Designing a nanobody against a Stenotrophomonas surface-adhesin E family protein

Target sequence: MIAVLLTLALSTSATTDRWVEVGATVVGGSVYVDKSTVVKSEDGTTVWVKFVGGGERVLGSPLAAEAMARVSFSCSHMTYSVHDVIRRDGAGRPLPPQATDKVDDRTVVPDTIYEALWNATCR

Starting nanobody, numbered sequentially along the chain: EVQLLESGGGLVQAGDSLRLSCAASGRTLSNYAMGWFRQAPGKEREFVAAIIWSDGSTYYADSVKGRFTISRDNAKNTVYLQMNSLKPEDTAIYYCAAARIPYDDGYTLRKKIDYWGQGTQVTVSS

Computed backbone of the complex, before any changes:
């Protein structure tokens, strides 16, 4: 009984590896895709992503230790939109949303995090 | 083309300080981030610190915050890494790096860094 429960717990832990690292930035940030949230459509994809580290230039706030965002891509036009952003500080506390969080149809720039995300979700 | 020339590595005792230098040549750095990565034997190269040339803002790995300071000298196109309170865990080859950031942001991928120095060994004995 106890040994079987421990084995099931280890198996359950293995299924929590849904976050896949897709890149790291020049300022020390890392970006992950939540592979369980990828939704594909005819012209694009929507996914939850997570940024860890990289300070204000990556996270959009000097107080943040991480940011999660719901991002959609137009795969054919190589643009992205950001619909939701959830930032947390180093203690895991949520930070206020910012007016500039929403992004509509911004170009996927080569050699950036967003190209890595486009490649991981559109290809 | 950018060439990077590191210096200042060596063997020191735990608790000592050491200063690394990296001189960049070949162009102005106005749209660049410069920084340091390190690689211990058997491990992947890891981020240590970066400085954004345009405004001097700095970024640090958690493992070095409060002990290491990155700085620059604009006139010499040189970045410095002041390493204080060194620990044996800081033992590694330290690599200078320079990356273009054409939109002055932090989004450029680490794997797209085209300019690396040759590396300088830092060894911290207990």
């Amino acid at each position: 009984m106890i040994a079987v429960l421990l084995t099931l717990a280890l198996s359950t832990s293995a299924t929590t590896d849904r976050w896949v690292e897709v890149g790291a930035t020049v300022v020390g940030g890392s970006v992950y895709v939540d592979k369980s949230t990828v939704v594909k459509s005819e012209d694009g994809t929507t996914v939850w992503v997570k940024f860890v580290g990289g300070g204000e230039r990556v996270l959009g706030s000097p107080l943040a230790a991480e940011a999660m965002a719901r991002v959609s891509f137009s795969c054919s036009h190589m643009t992205y939109s950001v619909h939701d952003v959830i930032r947390r500080d180093g203690a895991g506390r949520p930070l206020p949303p910012q007016a500039t969080d929403k992004v509509d149809d911004r170009t996927v720039v080569p050699d950036t995090i967003y190209e890595a995300l486009w490649n991981a979700t559109c290809r | 083309e950018v060439q990077l020339l590191e210096s200042g590595g060596g063997l020191v005792q735990a608790g000592d300080s050491l200063r690394l230098s990296c001189a960049a040549s070949g162009r102005t750095l106005s749209n660049y981030a410069m920084g340091w990565f390190r690689q211990a034997p058997g491990k992947e190269r890891e981020f240590v610190a970066a400085i954004i040339w345009s405004d001097g803002s700095t970024y640090y790995a958690d493992s070095v915050k409060g002990r290491f300071t990155i700085s620059r000298d604009n006139a010499k196109n040189t970045v410095y890494l002041q390493m204080n309170s060194l620990k044996p865990e800081d033992t590694a080859i330290y690599y200078c790096a320079a990356a273009r950031i054409p939109y002055d942001d932090g989004y450029t991928l680490r794997k797209k860094i085209d300019y690396w120095g040759q590396g300088t060994q830092v060894t911290v004995s207990s």

Every structure and every effect on binding described here is predicted by computer rather than measured.

Problem 1. Binder Y103 rests on target V109, while binder D104 forms a salt bridge and a backbone hydrogen bond with target R57. What does Y103Q+D104T do?

Solution. It is predicted to impair binding, so the starting design remains the running best. Neither new CDR3 residue holds a steady contact. Losing the ring, the negative charge or both could be responsible.

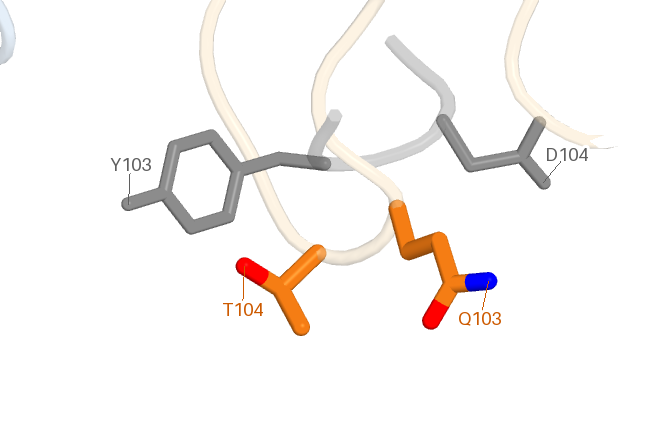
Y103Q+D104T, with the old binder overlaid on the new pose, shows old side chains in gray and new in orange; target residues, blue elsewhere, are too distant to draw. Dashes in these pictures mark polar contacts in a single prediction; only those that persist from model to model count as bonds in the text.

Problem 2. Binder S54 grazes target R57. Binder L109 lies against target D111, T112, I113 and A116, bonding backbone to backbone with D111. How does S54T+L109I compare?

Solution. Predicted binding is about the same, and the running best stays. T54 has no stable partner, while I109 keeps all but the A116 contact, suggesting that a similar aliphatic side chain fits.

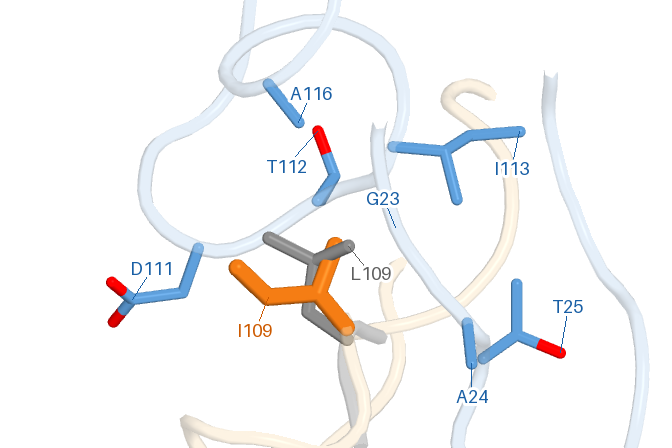
L109I is shown with target D111, T112, I113 and A116.

Problem 3. Binder A99 touches target V26, and binder D105 brushes target R57. What follows from A99L+D105E?

Solution. The mutant underperforms badly in silico. No reliable complex emerges, so contacts cannot explain why. Both side chains grow, and either might crowd the interface.

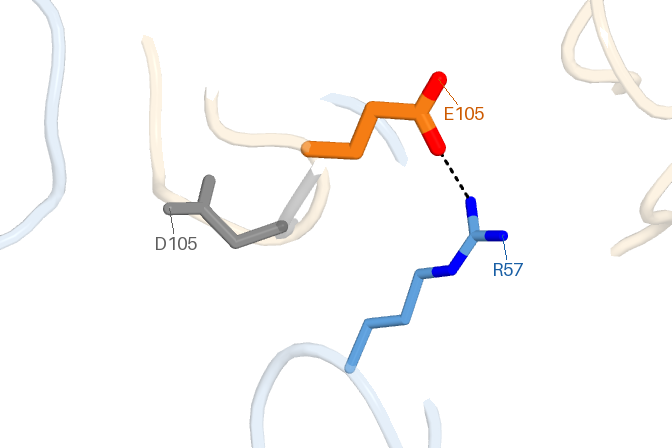
D105E appears beside target R57.

Problem 4. Binder Y103 meets target V109, and binder L109 meets the patch around target I113. How does Y103H+L109H fare?

Solution. It is a far poorer predicted binder, with no dependable placement on the target. Polar histidine may suit either hydrophobic contact poorly.

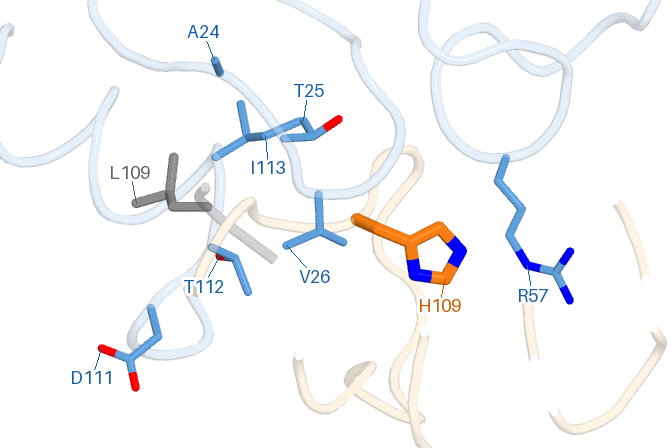
L109H is overlaid on the earlier pose near target D111, T112 and I113.

Problem 5. Binder L109 contacts target D111, T112, I113 and A116. What happens with L109F alone?

Solution. Predicted binding is severely impaired, and the binder's placement is uncertain. Phenylalanine is still hydrophobic, so its larger, flat shape is the likelier difficulty in this design.

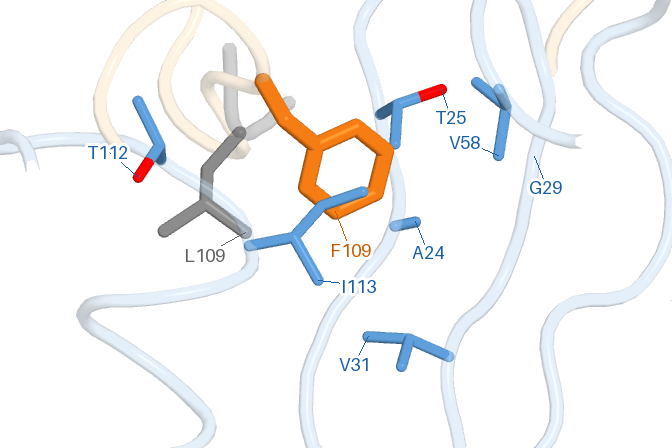
L109F is overlaid on the earlier pose near target A24, T25, T112 and I113.

Problem 6. Binder G106 skims target T25, V27, R57 and V58. Binder Y107 sits against target V58, T112, I113 and Y114, with a backbone hydrogen bond to I113. What does G106S+Y107L do?

Solution. This mutant underperforms in silico. Both positions keep their contacts, although binder I113 loses target V26. A subtle shift of the loop is possible, but neither change can be singled out.

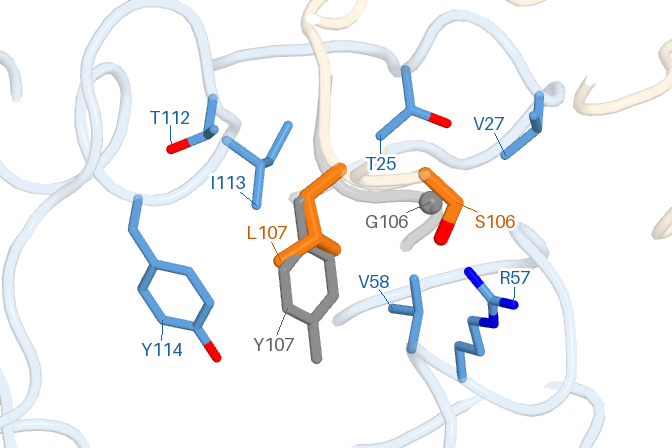
G106S+Y107L is shown with target V27, R57, V58, I113 and Y114.

Problem 7. Binder Y103 leans on target V109. What is the effect of Y103I?

Solution. The result is a much poorer predicted binder. I103 makes no lasting contact, binder P102 meets target V109 instead, and binder Y107 loses target T112. Tyrosine's reach and shape probably matter more than hydrophobicity alone, consistent with the glutamine and histidine mutants.

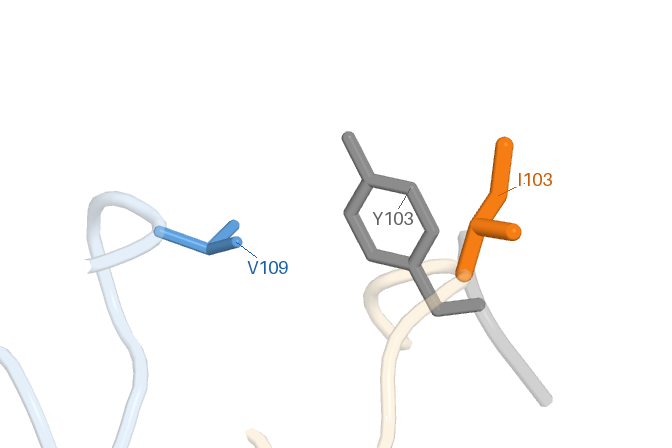
Y103I appears with target V109.

Problem 8. Binder Y107 covers target V58, T112, I113 and Y114. Binder R110 touches target A24, and their backbones share a hydrogen bond. How does Y107L+R110A compare?

Solution. It outperforms the starting design in silico and becomes the running best, carrying both changes forward. L107 loses target T112 and A110 no longer nestles against A24, but both keep their backbone hydrogen bonds, which need no long side chain. The contacts do not explain the gain, and neither change is tested alone.

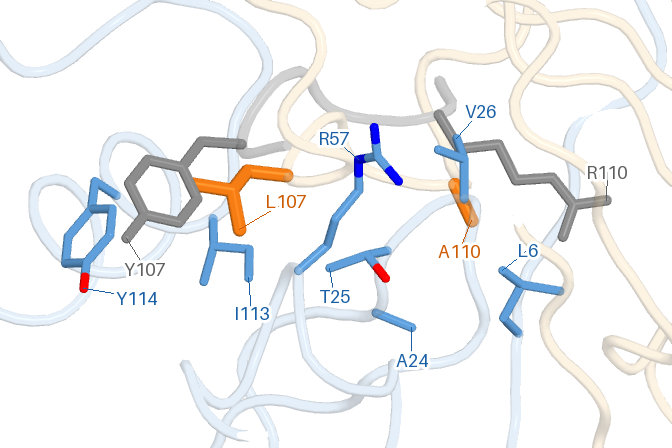
Y107L+R110A is shown with target A24, T25, I113 and Y114.

Problem 9. In CDR2, binder I52 lies along target R57. Binder G106 lightly touches target T25, V26, V27, R57 and V58. What comes of I52L+G106V?

Solution. The pair is predicted to impair binding greatly. L52 leaves R57 and only grazes V27, which V106 now presses against, while binder A110 settles against target A24. Altered branching at 52 or added bulk at 106 may spoil the fit around R57.

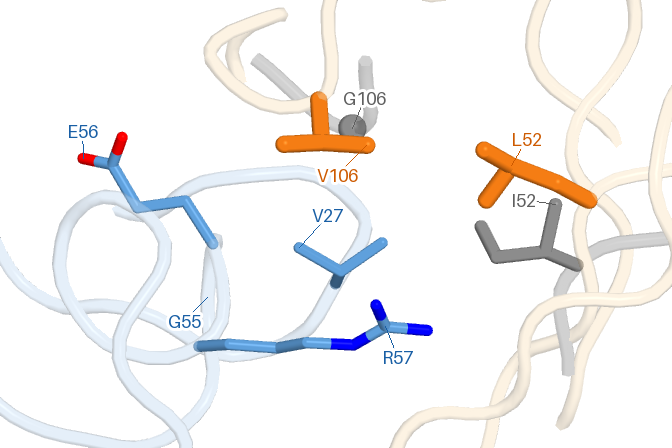
I52L+G106V appears near target V27 and R57.

Problem 10. Binder G106 has only glancing contacts, including target V27, R57 and V58, while binder L109 rests on target D111, T112, I113 and A116. What about G106L+L109F?

Solution. It is a poorer predicted binder than the running best. L106 engages V27, R57 and V58. F109 keeps its backbone bond but trades packing against target D111 and T112 for V22 and G23. Binder D105 and L107 also gain contacts. However, binder I52 and Y59 stop packing against R57, and binder A99 loses target V26. The extra bulk seems to displace more useful contacts than it creates.

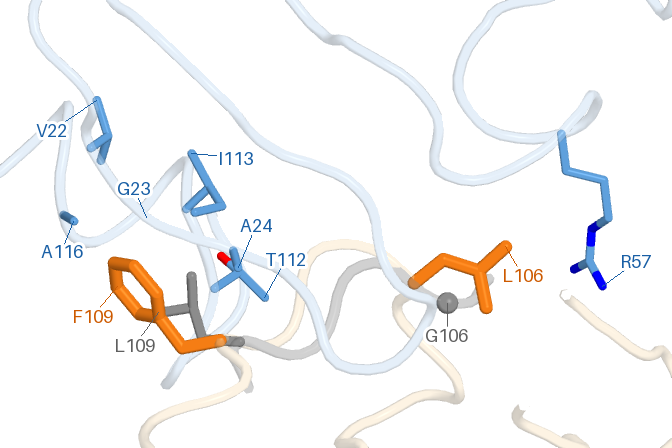
G106L+L109F is shown with target V22, G23, R57, I113 and A116.

Problem 11. Binder I52 flanks target R57, and binder S57 hydrogen-bonds to that arginine. How does I52D+S57T fare?

Solution. In silico it underperforms by a wide margin, yielding no trustworthy complex. An acid beside arginine looks attractive, but may not replace nonpolar packing. Threonine's extra methyl could also contribute.

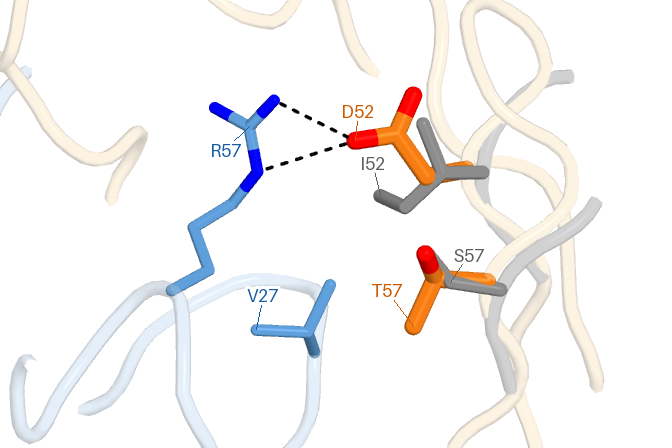
I52D+S57T appears with target V27 and R57.

Problem 12. Binder I52 offers target R57 a nonpolar surface. What does I52Q alone do?

Solution. Predicted binding suffers heavily, and no arrangement can be modelled with confidence. Together with the leucine and aspartate mutants, this suggests that both isoleucine's hydrophobicity and its shape matter.

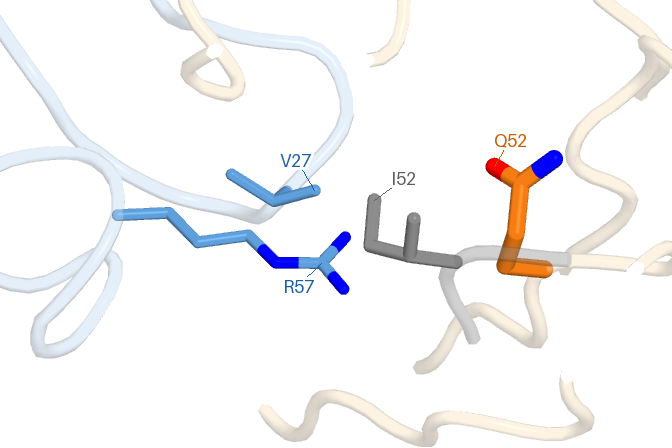
I52Q is shown beside target V27 and R57.

Problem 13. Binder D114, in CDR3, has no consistent contact with the target. What is the effect of D114F?

Solution. The change is predicted to impair binding. F114 finds no steady partner either, and binder A110 gains packing against target A24, so the contacts leave the loss unexplained.

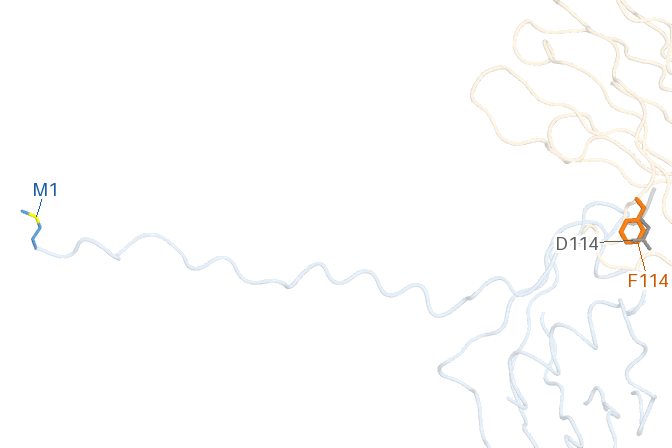
D114F appears with target M1.

Problem 14. Binder D55 forms a salt bridge with target R57. Binder Y59 hydrogen-bonds to R57 and spans target V27, G54, G55 and R57. What follows from D55E+Y59D?

Solution. This is a far poorer predicted binder, without a credible bound structure. Aspartate probably cannot replace the broad tyrosine ring, though the longer glutamate might also misplace the salt bridge.

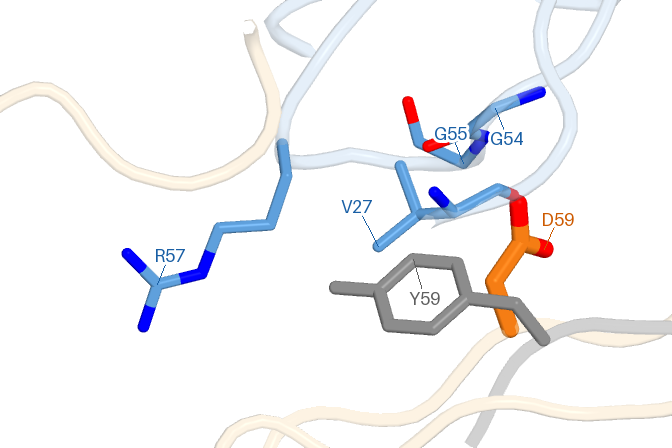
Y59D is shown with target V27, G54, G55 and R57.

Problem 15. Binder I113, in CDR3, touches target V26. How does I113Y compare?

Solution. It is predicted to improve binding and joins Y107L+R110A in the running best. Y113 still touches V26 and adds a hydrogen bond to its backbone. Binder A33, I52 and A110 gain packing against target V26, V27 and A24, respectively, while binder A99 loses V26. Tyrosine likely suits this loop by pairing a nonpolar ring with a hydrogen-bonding hydroxyl.

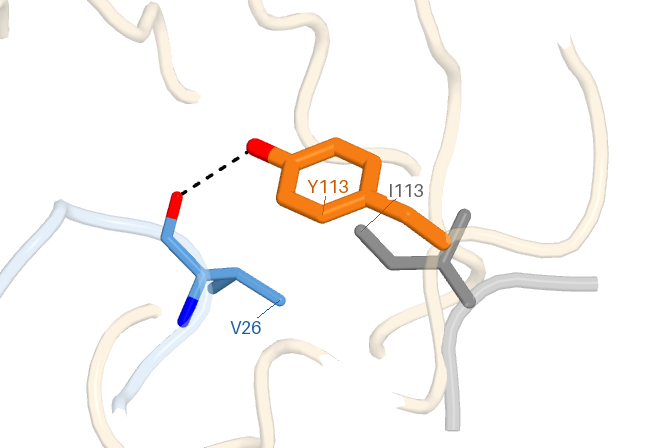
I113Y appears beside target V26.

Problem 16. Binder G106 skirts target T25, V26, V27, R57 and V58, while binder Y113 holds target V26 through packing and a hydrogen bond. What does G106L+Y113L do?

Solution. The mutant greatly underperforms the running best in silico, and its bound position is unresolved. Leucine lacks the hydroxyl at 113 and may crowd the loop at 106, but these effects cannot be separated.

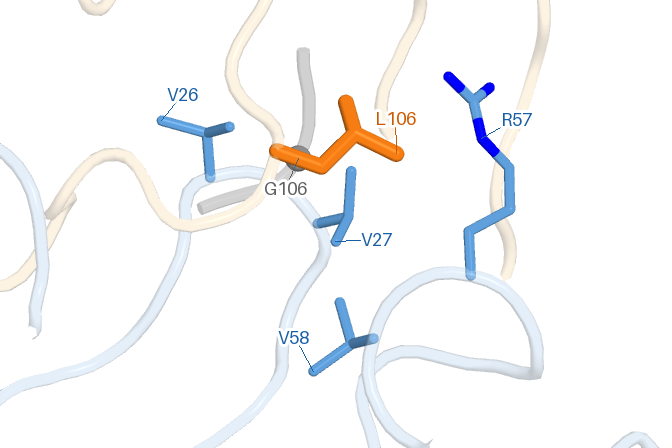
G106L is shown with target V26, V27, R57 and V58.

The best design overall carries Y107L+R110A+I113Y and is a better predicted binder than the start, with a confidently modelled interface.

Its sequence: EVQLLESGGGLVQAGDSLRLSCAASGRTLSNYAMGWFRQAPGKEREFVAAIIWSDGSTYYADSVKGRFTISRDNAKNTVYLQMNSLKPEDTAIYYCAAARIPYDDGLTLAKKYDYWGQGTQVTVSS

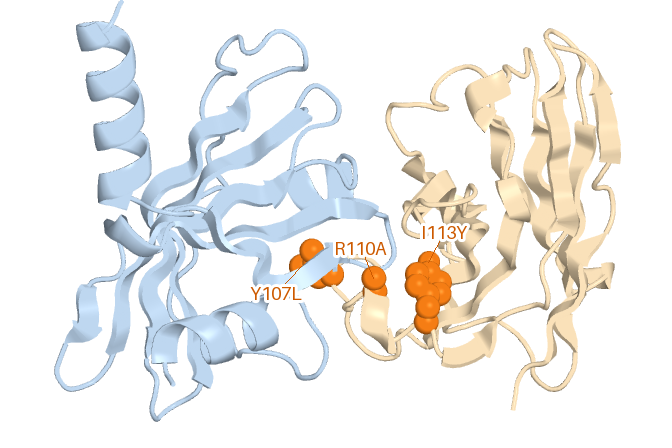
The whole final complex shows the target in pale blue, the binder in pale orange and the changed side chains as orange spheres.

The predictions favor a CDR3 whose backbone at 107, 108, 109 and 110 hydrogen-bonds to the backbone of target I113, V26, D111 and A24, respectively. Along that loop they favor leucine at 107 together with alanine at 110, leucine or possibly isoleucine at 109, and tyrosines at 103 and 113 to meet target V109 and V26.

In the favored model, binder F47, A50, I52 and Y59 give target V27 a hydrophobic surround. Binder D55 and D105 pair with positively charged target R57, Y59 hydrogen-bonds to it, and binder K112 pairs with target D111.

On the binder, the predictions argue against polar residues at 52, rings at 109, replacing Y103, and phenylalanine at 114. Enlarging A99 or G106 and replacing Y59 also look unfavorable, although that evidence comes only from paired changes.